# A nanobody against the S1 motif domain of exoribonuclease 2

The nanobody covers a surface of strands, adjoining loops and a short helical stretch on the S1 motif domain of exoribonuclease 2 from Buchnera aphidicola subsp. Cinara cedri. Aromatic and aliphatic side chains share this surface with several lysines and an arginine. All structures and changes in binding described here are computed, and none has been measured.

Target sequence: KKKYQANIIDISKGGIKARLLKTGAYIFIPVTYIHKIRHELNLNSEKGIIYIKNKIYYKVSDIIIVSLLKINNGNKKIIATMI

Starting nanobody: QVQLVESGGGLVQPGGSLRLSCAASGFDDDDDFPLEMGWFRQAPGQGLEAVAAILELLDETYYADSVKGRFTISRDNSKNTLYLQMNSLRAEDTAVYYCAAYVDSDDEFFDGKFYWGQGTLVTVSS

Backbone model:
Amino acid sequence: KKKYQANIIDISKGGIKARLLKTGAYIFIPVTYIHKIRHELNLNSEKGIIYIKNKIYYKVSDIIIVSLLKINNGNKKIIATMI
Amino acid sequence: QVQLVESGGGLVQPGGSLRLSCAASGFDDDDDFPLEMGWFRQAPGQGLEAVAAILELLDETYYADSVKGRFTISRDNSKNTLYLQMNSLRAEDTAVYYCAAYVDSDDEFFDGKFYWGQGTLVTVSS
């Protein structure tokens, strides 16, 4: 799978909004794709932080590595996941 | 408009089996994409627990540790129906089980939306 670098712009209850470094395009990483063990994930939208097992794991401004999964035909949204 | 209708709950003895069904309808083919289809449960006095899920774009499944090896999630695309096969049931599996879909939607760019069924009661008791 081709890998891309992205900058986390915003964290919401629905997931992560990020921006690809090379192109500036926005991507969406669904909250349910971030971590398989659901009770271990805690998301704080106000602080822009995602905790896994009570440790800070992702935060706004982080650079993450992603793969692109699909462009939603209706809204042109790029859906992605962390590697 | 997305609708989820659960069925198959009931009373069963410990060690027994049940199969839950969730009939899904109302997805707009062009605008709504199901990112996850799954089952949650809520026992009396407890919060919601994610039980099992299919992550559509990842082609992966999730199971809570408490149900691994006993429960199997599956989907029949020809009937647009999600199933939860529950084997070796225990008293602690007693709960209302909810079908849920997490959907990427045009109306909420960079956000998804959960749709929930009304729930089906599973009681495991002697």
């Amino acid at each position: 799978k081709k890998k891309y670098q992205a900058n986390i712009i915003d964290i919401s209850k629905g997931g992560i909004k990020a921006r690809l470094l090379k192109t500036g395009a926005y991507i969406f990483i669904p909250v349910t794709y971030i971590h398989k063990i659901r009770h271990e994930l805690n998301l704080n939208s106000e602080k822009g932080i995602i905790y896994i097992k009570n440790k800070i794991y992702y935060k706004v401004s982080d650079i993450i590595i992603v793969s692109l999964l699909k462009i939603n035909n209706g809204n042109k949204k790029i859906i992605a996941t962390m590697i | 408009q997305v609708q989820l209708v659960e069925s198959g709950g009931g009373l069963v003895q410990p060690g027994g089996s049940l199969r839950l069904s969730c009939a899904a309808s109302g997805f707009d083919d062009d605008d709504d994409f199901p990112l996850e289809m799954g089952w949650f449960r809520q026992a009396p006095g407890q919060g919601l627990e994610a039980v099992a899920a299919i992550l559509e774009l990842l082609d992966e499944t999730y199971y809570a540790d408490s149900v691994k090896g006993r429960f199997t999630i599956s989907r029949d695309n020809s009937k647009n129906t999600l199933y939860l096969q529950m084997n070796s049931l225990r008293a602690e599996d007693t709960a209302v089980y909810y079908c849920a879909a997490y959907v990427d939607s045009d109306d909420e760019f960079f956000d998804g939306k959960f749709y929930w069924g009304q729930g089906t009661l599973v009681t495991v008791s002697s």

Numbering runs sequentially along each chain, without an antibody scheme. In the starting model, the binder's CDR1 and CDR2 meet around target Y33, while CDR3 lies across target G14, F28 and K77. Each variant is made from, and compared with, the parent sequence, meaning the best design up to that point.

## CDR2 and the far end of CDR3

The variant with L58Y in CDR2 and D111Y in CDR3 ranks worse than the starting design. Binder L58 rests against target Y33, L69 and T81, and binder D111 hydrogen bonds to the backbone of target G14. Tyrosine might crowd the first site or disrupt the bond at the second, but the variant cannot be placed reliably enough to tell.

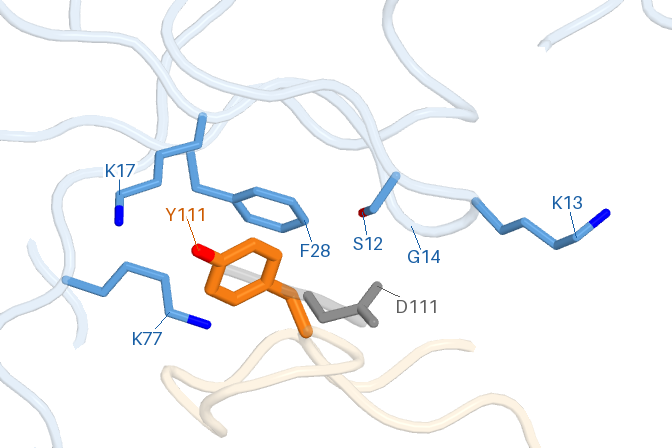
D111Y is overlaid on the earlier pose near target G14, K17 and F28, with the old side chain gray, the new one orange and target residues blue. In every panel, a dashed line is a polar contact in that particular model; only those that persist from model to model count as bonds in the text.

Pairing L55I with L57D in CDR2 is predicted to diminish binding. Both leucines touch target Y33, and binder L57 also reaches target L69, K70 and I79. No dependable pose emerges. Placing a carboxylate on this largely nonpolar patch is plausibly costly, although the altered branching at position 55 may also matter.

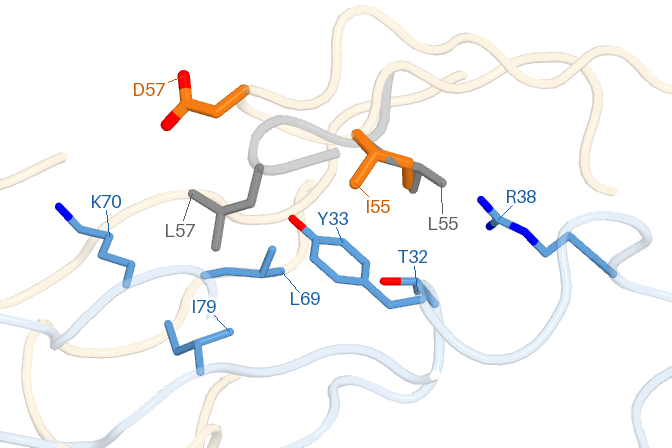
L55I and L57D are overlaid on the earlier pose beside target Y33, L69, K70 and I79.

E60V in CDR2 with D111I in CDR3 underperforms in silico. In the parent sequence, E60 forms a salt bridge with target K36 and D111 bonds to the backbone of target G14. Aliphatic side chains can do neither, which may explain the result, but the new binding geometry is uncertain. The starting design remains the parent sequence.

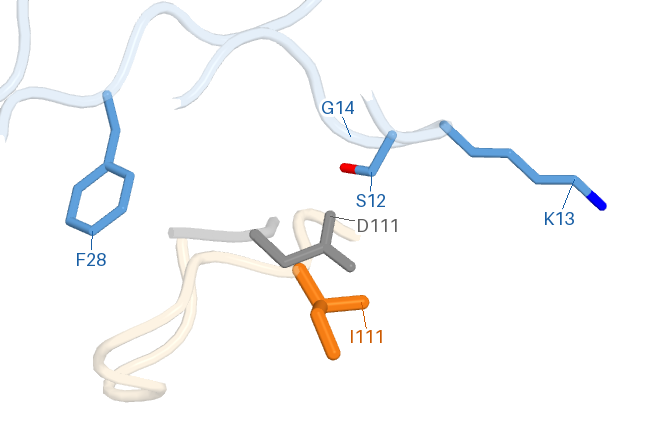
D111I is shown with target S12, K13, G14 and F28.

## CDR1 beside target K70 and N72

The CDR1 edits D29Y and F33T are favored by the calculation, and both are carried forward. Binder F33 lies against target K70; threonine keeps that contact, reaches target I79 and hydrogen bonds to target N72. A small side chain with both a methyl and a hydroxyl seems suited to this mixed surface. Binder position 29 has no lasting contact before or after, though its contribution cannot be separated. In CDR3, D104 gains contact with target F28 while F109 leaves target K77.

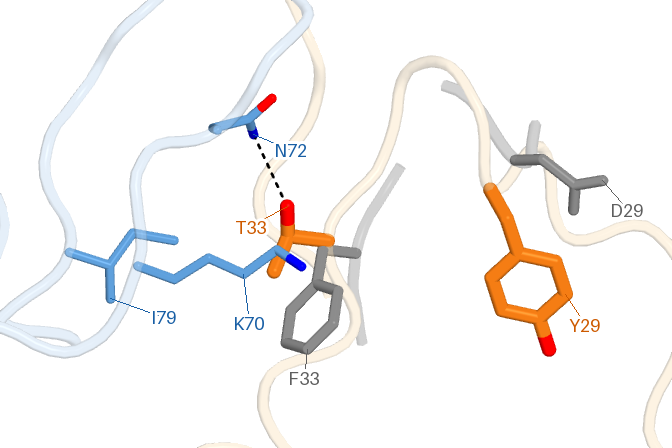
F33T and D29Y are shown with target K70, N72 and I79.

## CDR3 over target G14, F28 and K77

With G112P alone, predicted binding is improved, and the proline joins the parent sequence. The glycine only grazes target G14 and F28, whereas the proline ring sits against F28. Added nonpolar surface and a stiffer loop are both plausible reasons. Other contacts adjust: binder E56 gains a backbone hydrogen bond to target Y33, L58 reaches target I83, and F110 reaches target I78. Meanwhile binder L35 loses its packing against target Y33, and D104 moves off target F28 and I79.

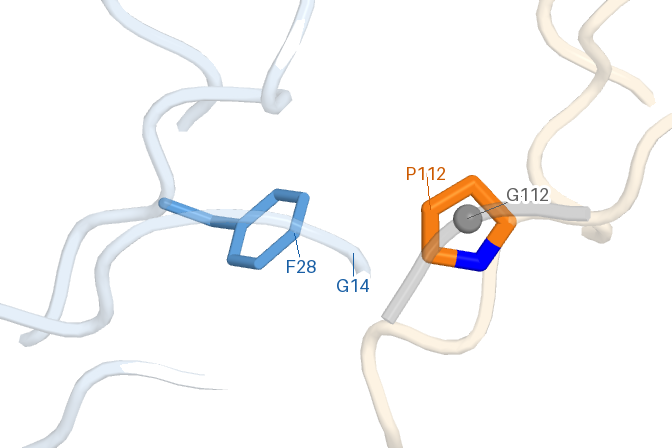
G112P is shown beside target G14 and F28.

A variant combining A53E in CDR2 with P112Y ranks far worse. Binder A53 is only just within reach of target R38, and P112 lies on target F28. Glutamate could in principle pair with that arginine, and tyrosine could stack on the phenylalanine, yet no trustworthy complex results. Either larger side chain may lack room, or the loop may miss the restraint of proline.

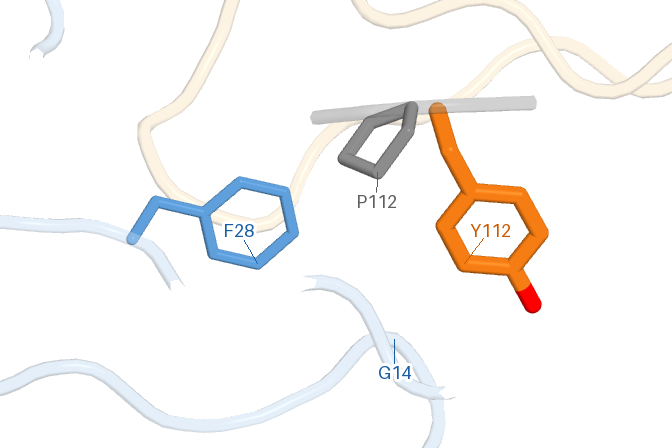
P112Y is shown beside target G14 and F28.

For Y102F with D104L, both in CDR3, predicted binding is sharply reduced. Binder Y102 hydrogen bonds to the backbone of target G14 and touches target V31 and T32, while binder D104 forms a salt bridge with target K77. The edits remove the hydroxyl and the charge together. With the pose unresolved, neither loss can be singled out.

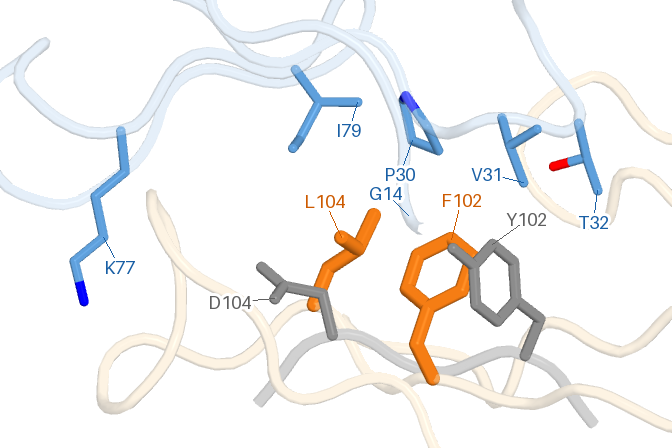
Y102F and D104L are shown among target G14, V31, T32 and K77.

## Around target Y33 and across to F28

The calculation disfavors the CDR2 pair L58K and E60A. Binder L58 contacts target Y33, L69, T81 and I83. Lysine stays against target Y33 and T81 and adds a hydrogen bond to T81, but gives up L69 and I83, suggesting that the polar contact does not repay the lost hydrophobic ones. Binder E60 only brushes target I83 in this parent sequence, and alanine makes no stable contact. Binder E56 also loses its backbone bond to target Y33, and F110 trades target I78 for P30.

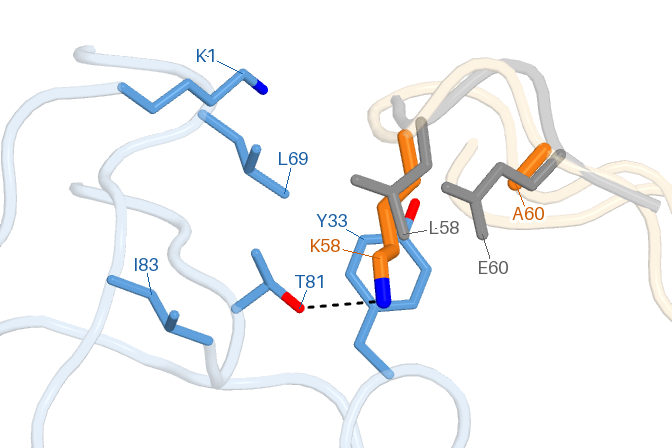
L58K and E60A are shown with target Y33, L69, T81 and I83.

A53L in CDR2 with F110W in CDR3 ranks worse. Binder F110 touches target F28, K77, I78 and I79, but tryptophan retains only F28 and K77, so the larger ring may fit less closely. Leucine at position 53, like alanine, scarcely reaches target R38. The hydrogen bond from binder E36 to target T32 also disappears.

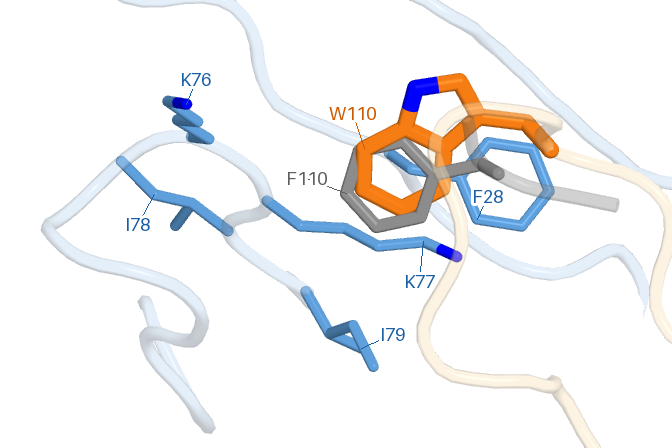
F110W is shown with target F28, K77, I78 and I79.

Together, L58T in CDR2 and S105R in CDR3 are predicted to diminish binding greatly. The shorter threonine still meets target Y33 and L69 but no longer T81 or I83. Binder S105 makes a backbone hydrogen bond to target K77, whereas arginine finds no steady partner, perhaps because this stretch of the target is already rich in lysine. The bonds from binder E36 to target T32 and from binder Y102 to target G14 are lost too, as is the contact of F110 with target K77.

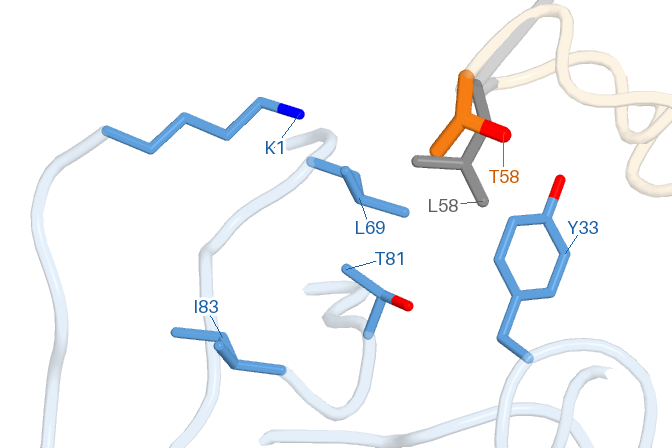
L58T is shown with target Y33, L69, T81 and I83.

The single CDR2 edit E56I underperforms in silico. Binder E56 makes a backbone hydrogen bond to target Y33, while isoleucine only skims that residue, and binder L58 loses target I83. Since the lost bond involves the main chain, the β-branched side chain may act by changing the shape of the loop.

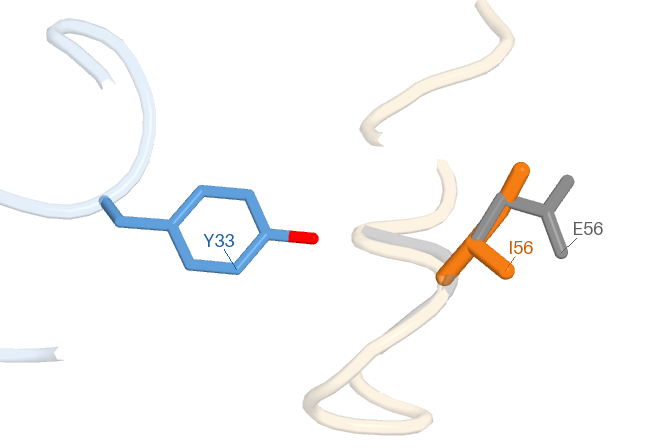
E56I is shown next to target Y33.

D30E in CDR1 with L55S in CDR2 is strongly disfavored by the calculation. Binder D30 has no persistent contact in this parent sequence, whereas L55 rests on target T32 and Y33. Serine would offer those residues much less nonpolar surface. That is a reasonable explanation, but the variant has no reliable pose and the edits are not tested apart.

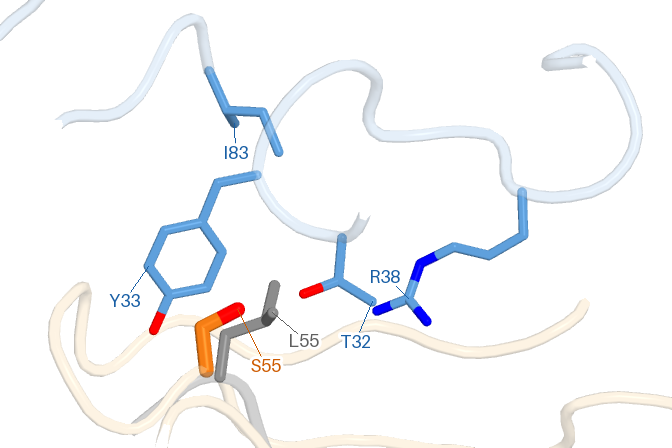
L55S is shown with target T32, Y33, R38 and I83.

The variant with L58I in CDR2 and D104I in CDR3 outperforms the parent sequence in silico and replaces it. Binder I58 keeps target Y33, L69 and I83, though it misses T81 in this model. At binder position 104, the salt bridge to target K77 gives way to packing against target F28 and I79, a hydrophobic pair that should suit isoleucine. Binder F109 gains target F28 and K77, and L35 regains target Y33. Against this, binder F110 leaves target K77 and I78, and E36 loses its bond to target T32. The improvement belongs to the two edits jointly.

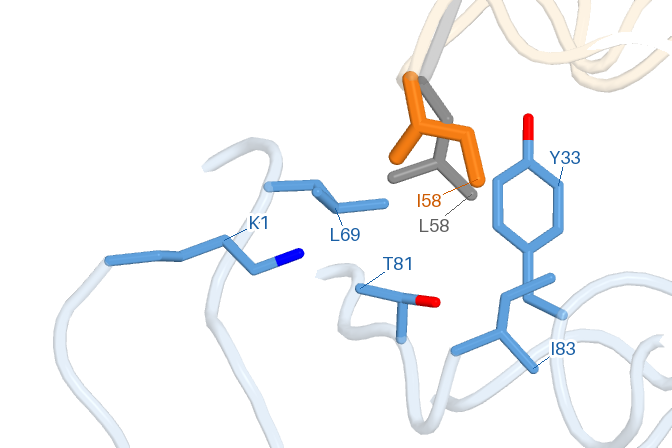
L58I is shown with target Y33, L69, T81 and I83.

L35F in CDR1 and F110Y in CDR3 are predicted to boost binding, and both are kept. Binder F35 has the same partners as the leucine, lying against target P30 and Y33 with a backbone hydrogen bond to Y33. Binder Y110 likewise stays on target K17 and F28. Elsewhere, binder E36 recovers its bond to target T32 and Y102 leaves target V31. The larger side chains may fill their sites more fully, but the contacts alone do not explain the gain.

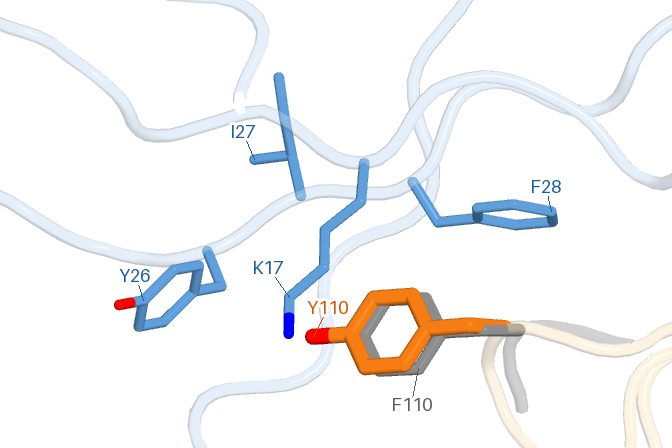
F110Y is shown with target K17, Y26, I27 and F28.

## CDR2 and CDR3, from target R38 to I79

Predicted binding is greatly reduced with Y62Q in CDR2 and P112L in CDR3. Binder Y62 lies along target R38; glutamine instead hydrogen bonds to that arginine and to the backbone of target K36. Leucine at position 112 keeps target G14 but loses F28. The pose shifts, and binder F109 comes away from target K77, I78 and I79 as D106 settles against target K77. The new polar contacts apparently fail to offset the lost CDR3 packing.

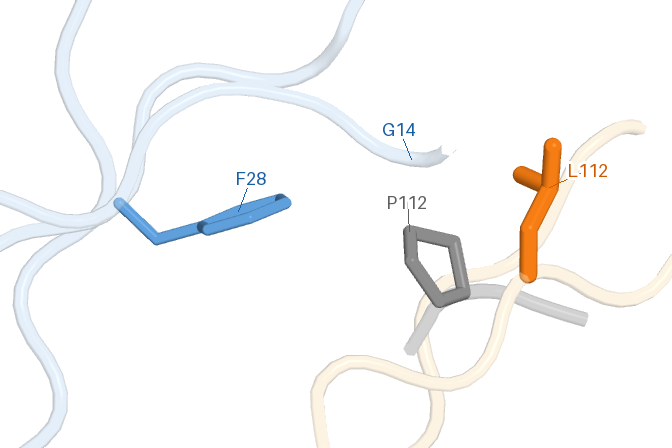
P112L is shown beside target G14 and F28.

The CDR2 variant with L55E and I58L ranks far worse. In the parent sequence, L55 touches target Y33, and I58 now spans target Y33, L69, T81 and I83. The variant's placement is too uncertain to interpret. Because leucine at 58 is accommodated in earlier designs, a charge beside target Y33 is the likelier problem, though this pair does not prove it.

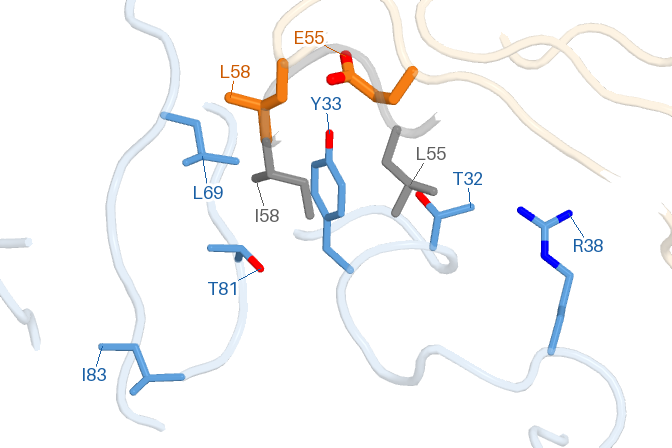
L55E and I58L are shown with target T32, Y33, L69, T81 and I83.

E60L in CDR2 combined with I104T in CDR3 is disfavored by the calculation. Binder E60 makes only glancing contact with target K36, and leucine finds no stable partner. Binder I104 sits against target F28 and I79, whereas threonine loses F28 and hardly reaches I79. This fits a benefit from nonpolar bulk at 104, although the edit at 60 may contribute.

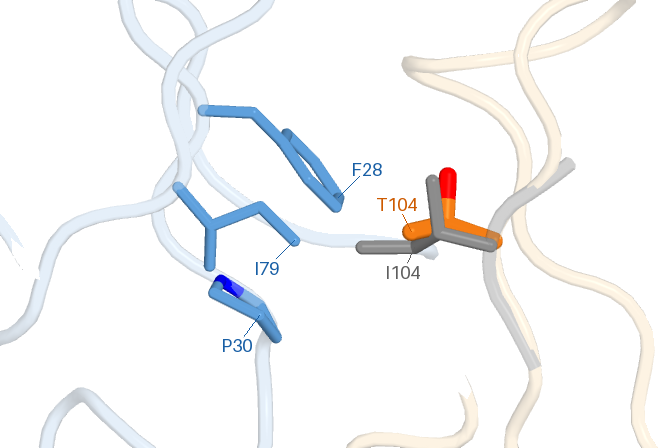
I104T is shown with target F28, P30 and I79.

## The whole interface

The best design overall carries D29Y, F33T, L35F, L58I, D104I, F110Y and G112P. It ranks far better than the starting nanobody, and its interface is predicted with confidence.

Final nanobody: QVQLVESGGGLVQPGGSLRLSCAASGFDYDDDTPFEMGWFRQAPGQGLEAVAAILELIDETYYADSVKGRFTISRDNSKNTLYLQMNSLRAEDTAVYYCAAYVISDDEFYDPKFYWGQGTLVTVSS

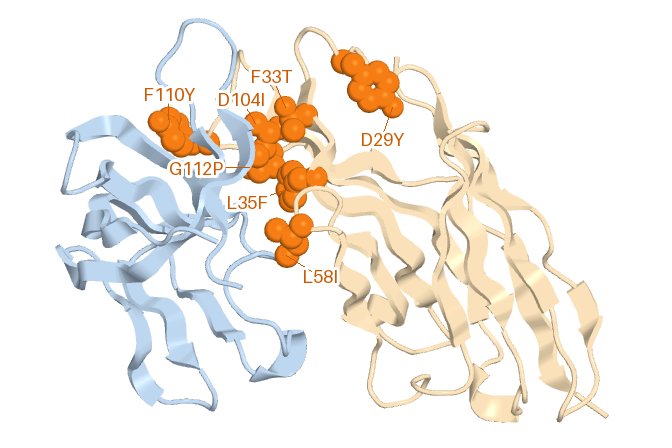
The final complex is shown with the target pale blue, the binder pale orange and the side chains that differ from the start as orange spheres.

The predictions favor a binder that covers two neighboring hydrophobic patches. Around target Y33 and L69, they favor aliphatic residues at binder positions 55, 57 and 58, joined by phenylalanine at 35. Backbone hydrogen bonds from binder F35, E56 and L57 to target Y33 suggest that loop shape matters here too. Around target F28 and I79, the favored arrangement is isoleucine at binder position 104, aromatic rings at 109 and 110, and proline at 112. That proline is the only retained edit whose benefit is seen in isolation.

Polar contacts border these patches. Binder T33 hydrogen bonds to target K70 in the final model, binder E36 engages target T32 and R38, and binder D106 bonds to target N72 and K77. Binder Y62 adds an aromatic face against target R38.

The calculation disfavors isoleucine at binder position 56, as well as variants with charged or small polar residues at 55, 57 or 58, tyrosine at 58, larger residues at 53, or leucine or tyrosine in place of P112. Variants carrying threonine at 104, arginine at 105 or tryptophan at 110 also rank worse, as do those replacing E60, Y62, Y102 or D111. Most of these cautions rest on paired edits and are tentative for any one position. Overall, the predictions favor close-fitting nonpolar side chains on the two patches, with the surrounding polar contacts preserved.